Fitting a minibinder to the helices of FlgN

The binder covers a long, helical surface of the flagellar biosynthesis protein FlgN from Verrucomicrobiota, where leucines, valines and methionines lie among polar and charged side chains. The 89-residue minibinder meets it with its second and third helices. Nothing here is measured: structures and binding effects alike are computational predictions.

Target sequence: MTDTLQRLIEALRDELQQYGEMLALLDQQQAQVCARVADELLASVTMLQEQGTVMQGARRQREECRAAAAREVGLDAEAPFKELIPRLPSSLRPLLQALVDENNDLLRRVQQRARQNHFLLNRSVELMQNVIGSLVPQARPLTYGHAGTMASPALPSRVLYDAVG

Starting binder: MSLEEFKKLIDKLEKKGNKLIEKIKKKNPEVAEAYKKLHDARVEQGRKHLENQPIKEFLKEVFGEEFVEAQSKVLEKGLELHMKFLKML

Each trial mutates the reference, the best binder so far. Mutated residues belong to the binder, and the partners they touch belong to the target.

Trial 1 puts tyrosine in place of Phe63, which rests against Met22, Met55 and Val110 from helix 2, and asparagine in place of terminal Leu89, which has no lasting partner. Carrying both mutations, the modelled complex appears more stable than the reference, and both are kept. Tyr63 retains Met22 and Val110, reaches Leu26 and hydrogen bonds to the backbone of Leu48. A hydroxyl with a partner plausibly suits this greasy site, though neither mutation is tested alone.

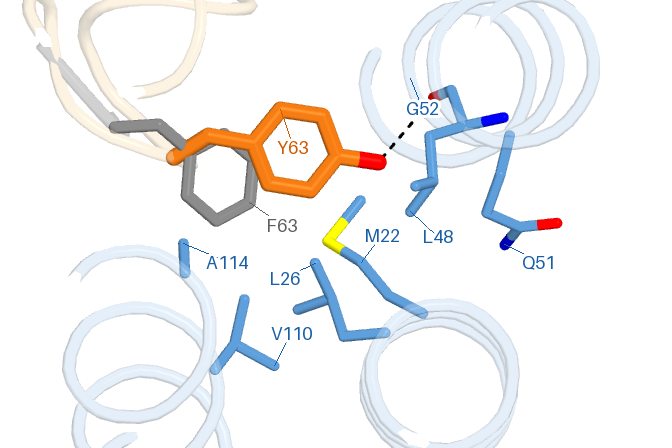
Tyrosine (orange) in place of Phe63 (gray), with target residues including Met22, Leu26 and Leu48 in blue. Throughout, dashed lines are the polar contacts of just the one model drawn; the discussion ignores those that don't recur across predictions.

Trial 2 puts leucine in place of Phe58, which lies on Gly52, Met55, Gln56 and Arg59, and valine in place of Lys84, which touches Leu135 from helix 3. Following these mutations, predicted binding is essentially unaltered, so the reference stays. Leu58 keeps only Gln56 and Arg59, while Val84 adds Val136. Either the ring is dispensable or the changes offset each other.

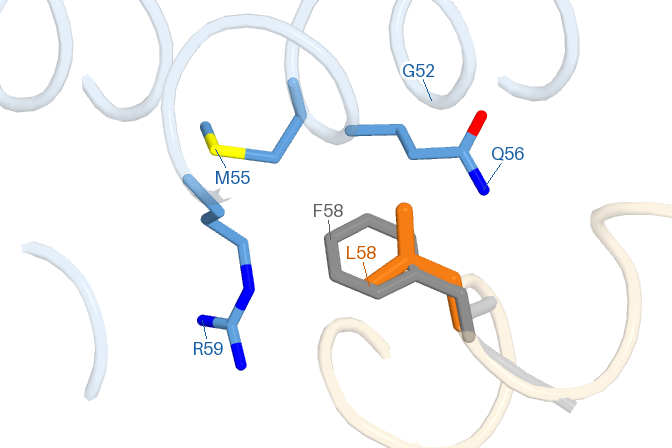
Leucine in place of Phe58, beside target Gly52, Met55, Gln56 and Arg59.

Trial 3 puts tryptophan in place of Arg42, lysine in place of Asn52, leucine in place of Gln71 and tyrosine in place of Phe85. Arg42 forms a salt bridge with Asp39, Asn52 and Gln71 hydrogen bond to Gln49 and Gln29 respectively, and Phe85 grazes Leu142. One would expect this variant to bind far more weakly than the reference. It has no reliable placement, perhaps because three polar pairings are disturbed together.

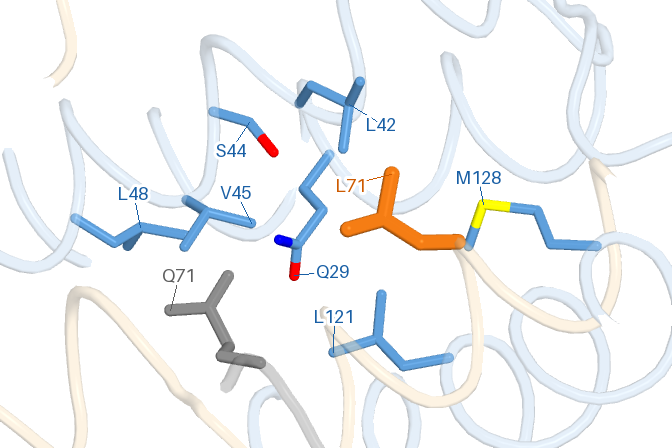
Leucine in place of Gln71, overlaid on the earlier pose near target Gln29 and Val45.

Trial 4 puts serine in place of Phe58, the ring spanning target Gly52 to Arg59, and valine in place of His82, which lacks a steady partner. Per the model, the pair probably lowers affinity sharply. Ser58 touches only Gln56, Val82 finds nothing, and binder His49 loses its hydrogen bond to Gln49. The loss cannot be assigned to either mutation alone.

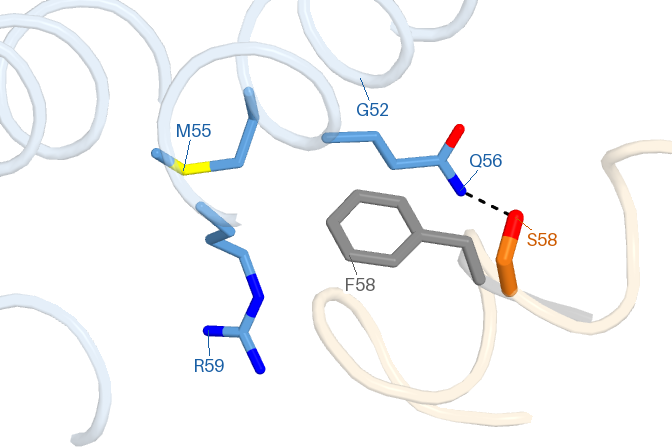
Serine in place of Phe58, with target Gly52, Met55, Gln56 and Arg59.

Trial 5 puts isoleucine in place of Phe58, histidine in place of Glu61, methionine in place of Phe67 and tyrosine in place of the lightly engaged Phe85. Phe58 and Glu61 both meet Arg59, the latter through a salt bridge, while Phe67 nestles among Leu26, Ala114 and Leu121. This variant's binding is computed to be far weaker than that of the reference. No dependable pose emerges, so lost packing and charge pairing are only possible causes.

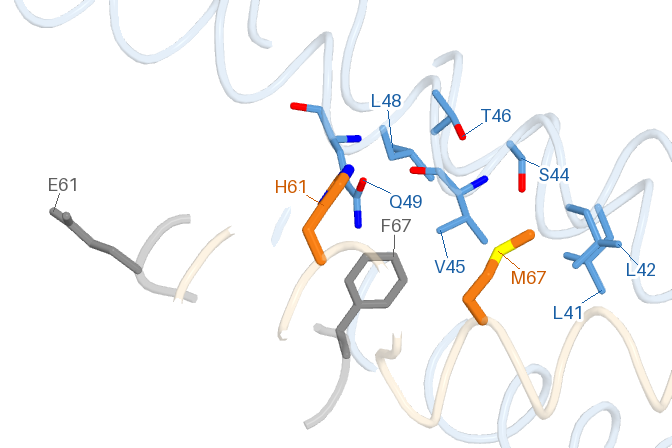
Methionine in place of Phe67 and histidine in place of Glu61, overlaid on the earlier pose with target Val45, Leu48 and Gln49.

Trial 6 puts threonine in place of His49, which hydrogen bonds to target Gln49, and phenylalanine in place of the unengaged Asn89. With these mutations, the predicted complex appears much less stable than the reference. Thr49 keeps the bond, Phe89 finds no steady partner, and binder Met88 leaves Leu135. These modest changes do not explain so large a drop.

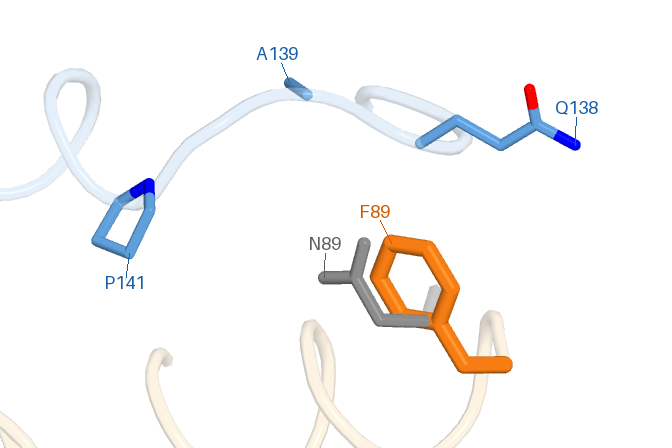
Phenylalanine in place of Asn89, with target Gln138, Ala139 and Pro141.

Trial 7 puts proline in place of Arg42, which meets Asp39 and Leu42, and arginine in place of the unpartnered His82. Following the pair, modelled binding is greatly reduced. Pro42 loses touch with the target, while Arg82 takes over the salt bridge. Proline may disrupt helix 2, a cost that relocating the charge would not repair.

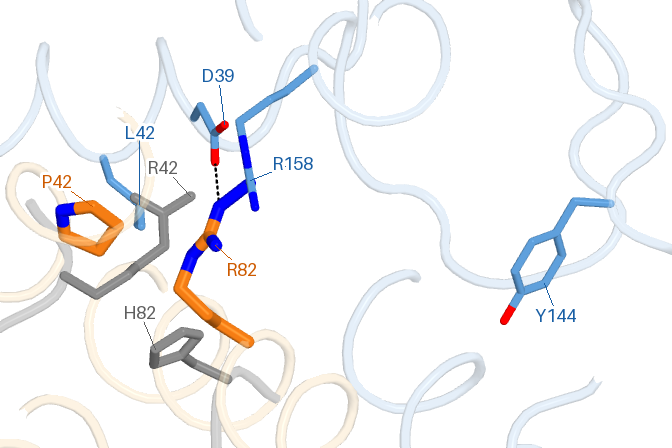
Proline in place of Arg42 and arginine in place of His82, near target Asp39 and Leu42.

Trial 8 puts alanine in place of Gln45, methionine in place of Asn52, phenylalanine in place of Tyr63 and asparagine in place of the unpartnered His82. Gln45 touches Leu42, while Asn52 and Tyr63 hydrogen bond to Gln49 and Leu48 respectively. One would expect far weaker binding than with the reference. Both hydrogen bonds vanish, and Ala45 and Asn82 merely brush the target. Packing by Met52 and Phe63 may be a poor substitute for those bonds.

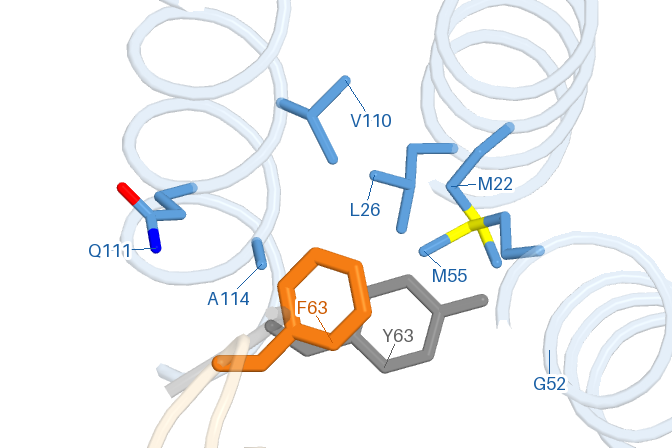
Phenylalanine in place of Tyr63, among target Met22, Met55 and Val110.

Trial 9 puts asparagine in place of Gln45, which leans on Leu42, and phenylalanine in place of His82, which has no regular contact. Per the model, these mutations probably boost affinity, and the variant becomes the reference. Asn45 adds a hydrogen bond to Thr46, and Phe82 covers Ala38, Asp39 and Leu42. The shorter amide and the hydrophobic ring may both help, enclosing target Leu42 from two helices.

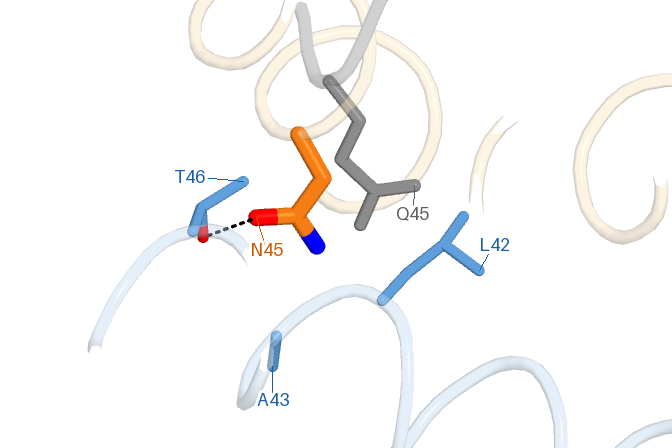
Asparagine in place of Gln45, beside target Leu42, Ala43 and Thr46.

Trial 10 puts glutamate in place of Phe67, now against Leu48, Ala114 and Leu121, and isoleucine in place of Leu81, which touches Cys34, Met128, Val131 and Ile132. Predicted binding for this variant is weaker than that of the reference. Glu67 touches only Ala114 and Arg115, and Ile81 loses Cys34 and Val131. Both hydrophobic sites seem less well filled.

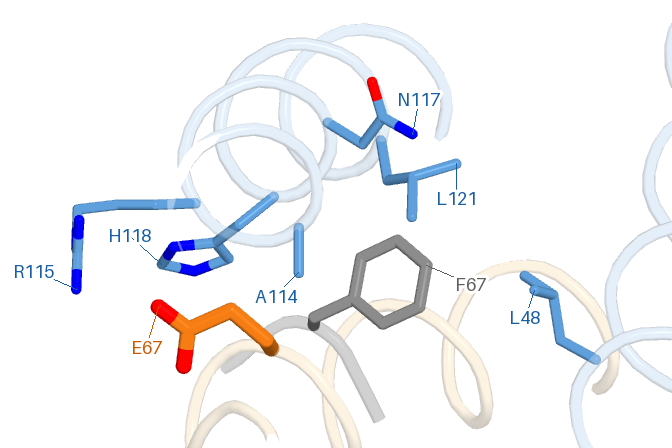
Glutamate in place of Phe67, near target Ala114, Arg115 and Leu121.

Trial 11 puts aspartate in place of Glu61, which engages Arg59 and Gln111, and leucine in place of Lys77, which stretches along Met128, Gln129 and Ile132. Carrying these mutations, the computed complex appears far less stable than the reference. The binder shifts, Asp61 has no steady contact, and Leu77 keeps only Met128. Both replacements may lack the necessary reach.

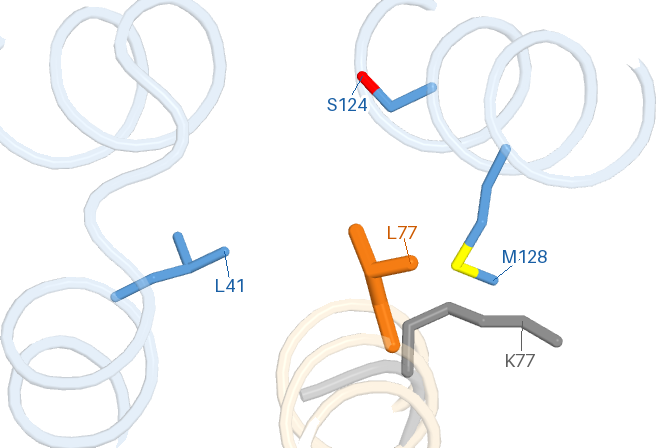
Leucine in place of Lys77, with the old binder overlaid on the new pose near target Leu41, Ser124 and Met128.

Trial 12 puts tyrosine in place of Lys77 and proline in place of Leu81, where both original residues contact Met128 and Ile132. Following these changes, predicted binding falls steeply. The binder sits differently, with Tyr77 making a backbone hydrogen bond to Gln49 and Pro81 disengaged. Proline lacks the backbone hydrogen that helices use, so it may distort helix 3.

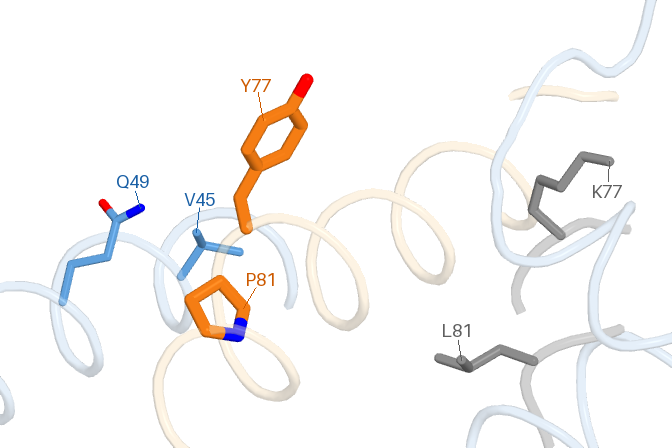
Tyrosine in place of Lys77 and proline in place of Leu81, with the old binder overlaid on the new pose by target Val45 and Gln49.

Trial 13 puts alanine in place of Asn45, which bonds to Thr46, and isoleucine in place of Leu81, whose partners include Cys34 and Val131. One would expect this variant to bind more weakly than the reference. Ala45 retains only Leu42, and Ile81 again misses Cys34 and Val131. The repetition suggests that branching near the backbone fits poorly at position 81, although isoleucine is not tested alone.

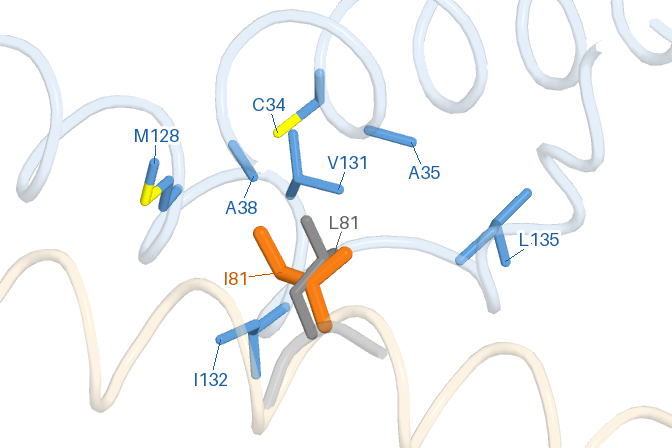
Isoleucine in place of Leu81, among target Cys34, Met128, Val131 and Ile132.

Trial 14 puts glycine in place of Leu38, histidine in place of Glu61, arginine in place of Val74 and tyrosine in place of Phe82. Leu38 skims Asp39, Glu61 pairs with Arg59, Val74 sits against Leu41, Val45 and Leu121, and Phe82 covers Leu42. Per the model, affinity probably drops greatly, and the binder's position is uncertain. A long, charged side chain at the hydrophobic site of Val74 is one plausible cause.

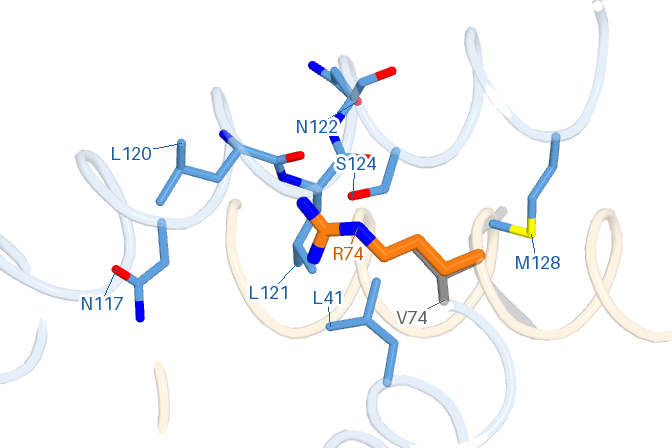
Arginine in place of Val74, overlaid on the earlier pose near target Leu41 and Leu121.

Trial 15 puts glycine in place of Lys48, isoleucine in place of Lys77, tyrosine in place of Leu81 and alanine in place of Phe85. Lys48 pairs with Glu50, and the others line the target from Met128 to Leu135. Binding of this variant is predicted to be far weaker than that of the reference. Without a trustworthy pose, crowding at position 81 and a gap at 85 remain guesses.

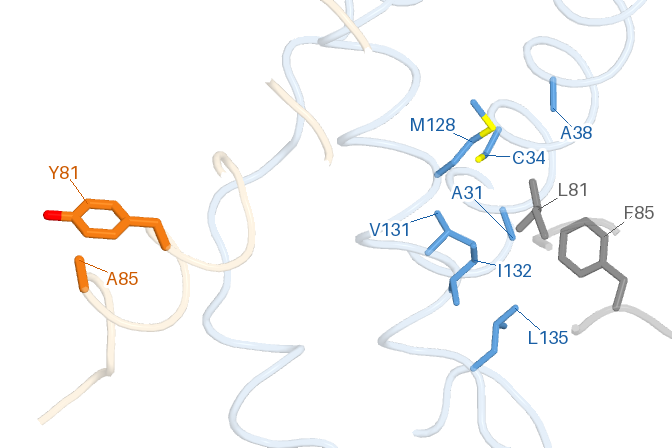
Tyrosine in place of Leu81 and alanine in place of Phe85, overlaid on the earlier pose by target Val131, Ile132 and Leu135.

Trial 16 puts serine in place of Phe58, proline in place of Glu66, asparagine in place of Gln71 and glutamine in place of Gly78. Phe58 spans Gly52 to Arg59, Glu66 touches His118, Gln71 touches Val45, and Gly78 hardly reaches Leu42 and Met128. Carrying all four, the modelled complex appears more stable than the reference, and they are kept. In a shifted pose, Asn71 hydrogen bonds to Gln29 and the backbone of Val45, Gln78 fills the space between Leu42 and Met128, and Ser58 makes a backbone hydrogen bond with Gln56. Pro66 rests on His118 near the start of helix 3, where proline is generally tolerated. Together these may outweigh the salt bridges lost by binder Lys48 and Glu61.

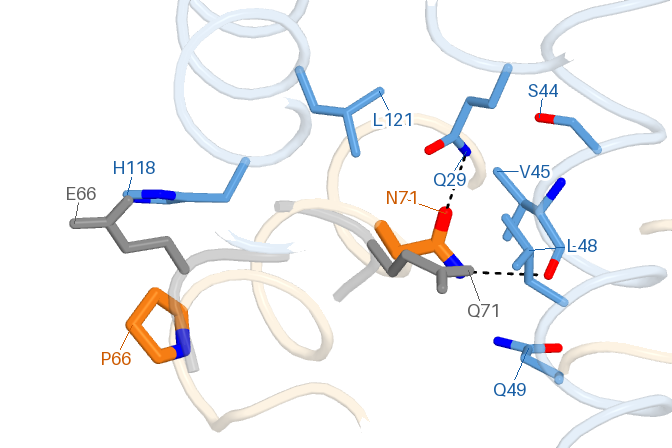
Asparagine in place of Gln71 and proline in place of Glu66, with target Gln29, Val45 and His118.

The best design combines the mutations of trials 1, 9 and 16, and is predicted to bind far better than the start, with a confidently modelled interface.

Final binder: MSLEEFKKLIDKLEKKGNKLIEKIKKKNPEVAEAYKKLHDARVENGRKHLENQPIKESLKEVYGEPFVEANSKVLEKQLELFMKFLKMN

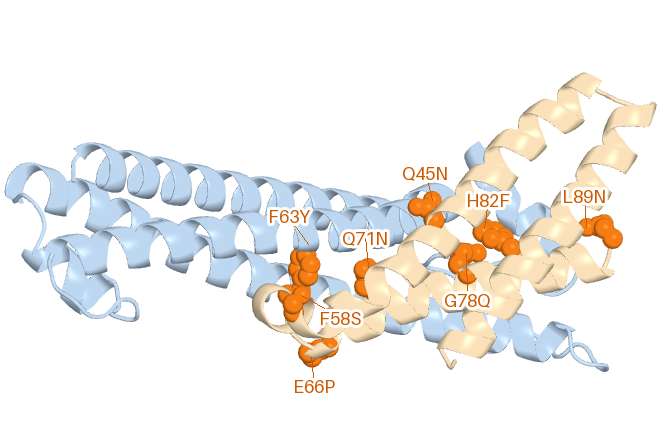
The final complex, with the target pale blue, the binder pale orange and side chains that differ from the start as orange spheres.

The predictions favor a hydrophobic binder face with well-placed hydrogen bonds, although the mutations are always judged in groups. They favor aromatic rings at 63, 67 and 82, with Tyr63 bonding to the target backbone, a compact hydrophobic residue at 74 and leucine at 81. Short amides suit 45, 52 and 71, facing target Thr46, Gln49 and Gln29, while the longer Arg42, Lys77 and Gln78 supply reach. Position 58 can do without its ring, depending on the accompanying mutations. The models disfavor combinations that put charge at 67 or 74, isoleucine at 81 or proline within a helix at 42 or 81, or that remove several hydrogen bonds at once.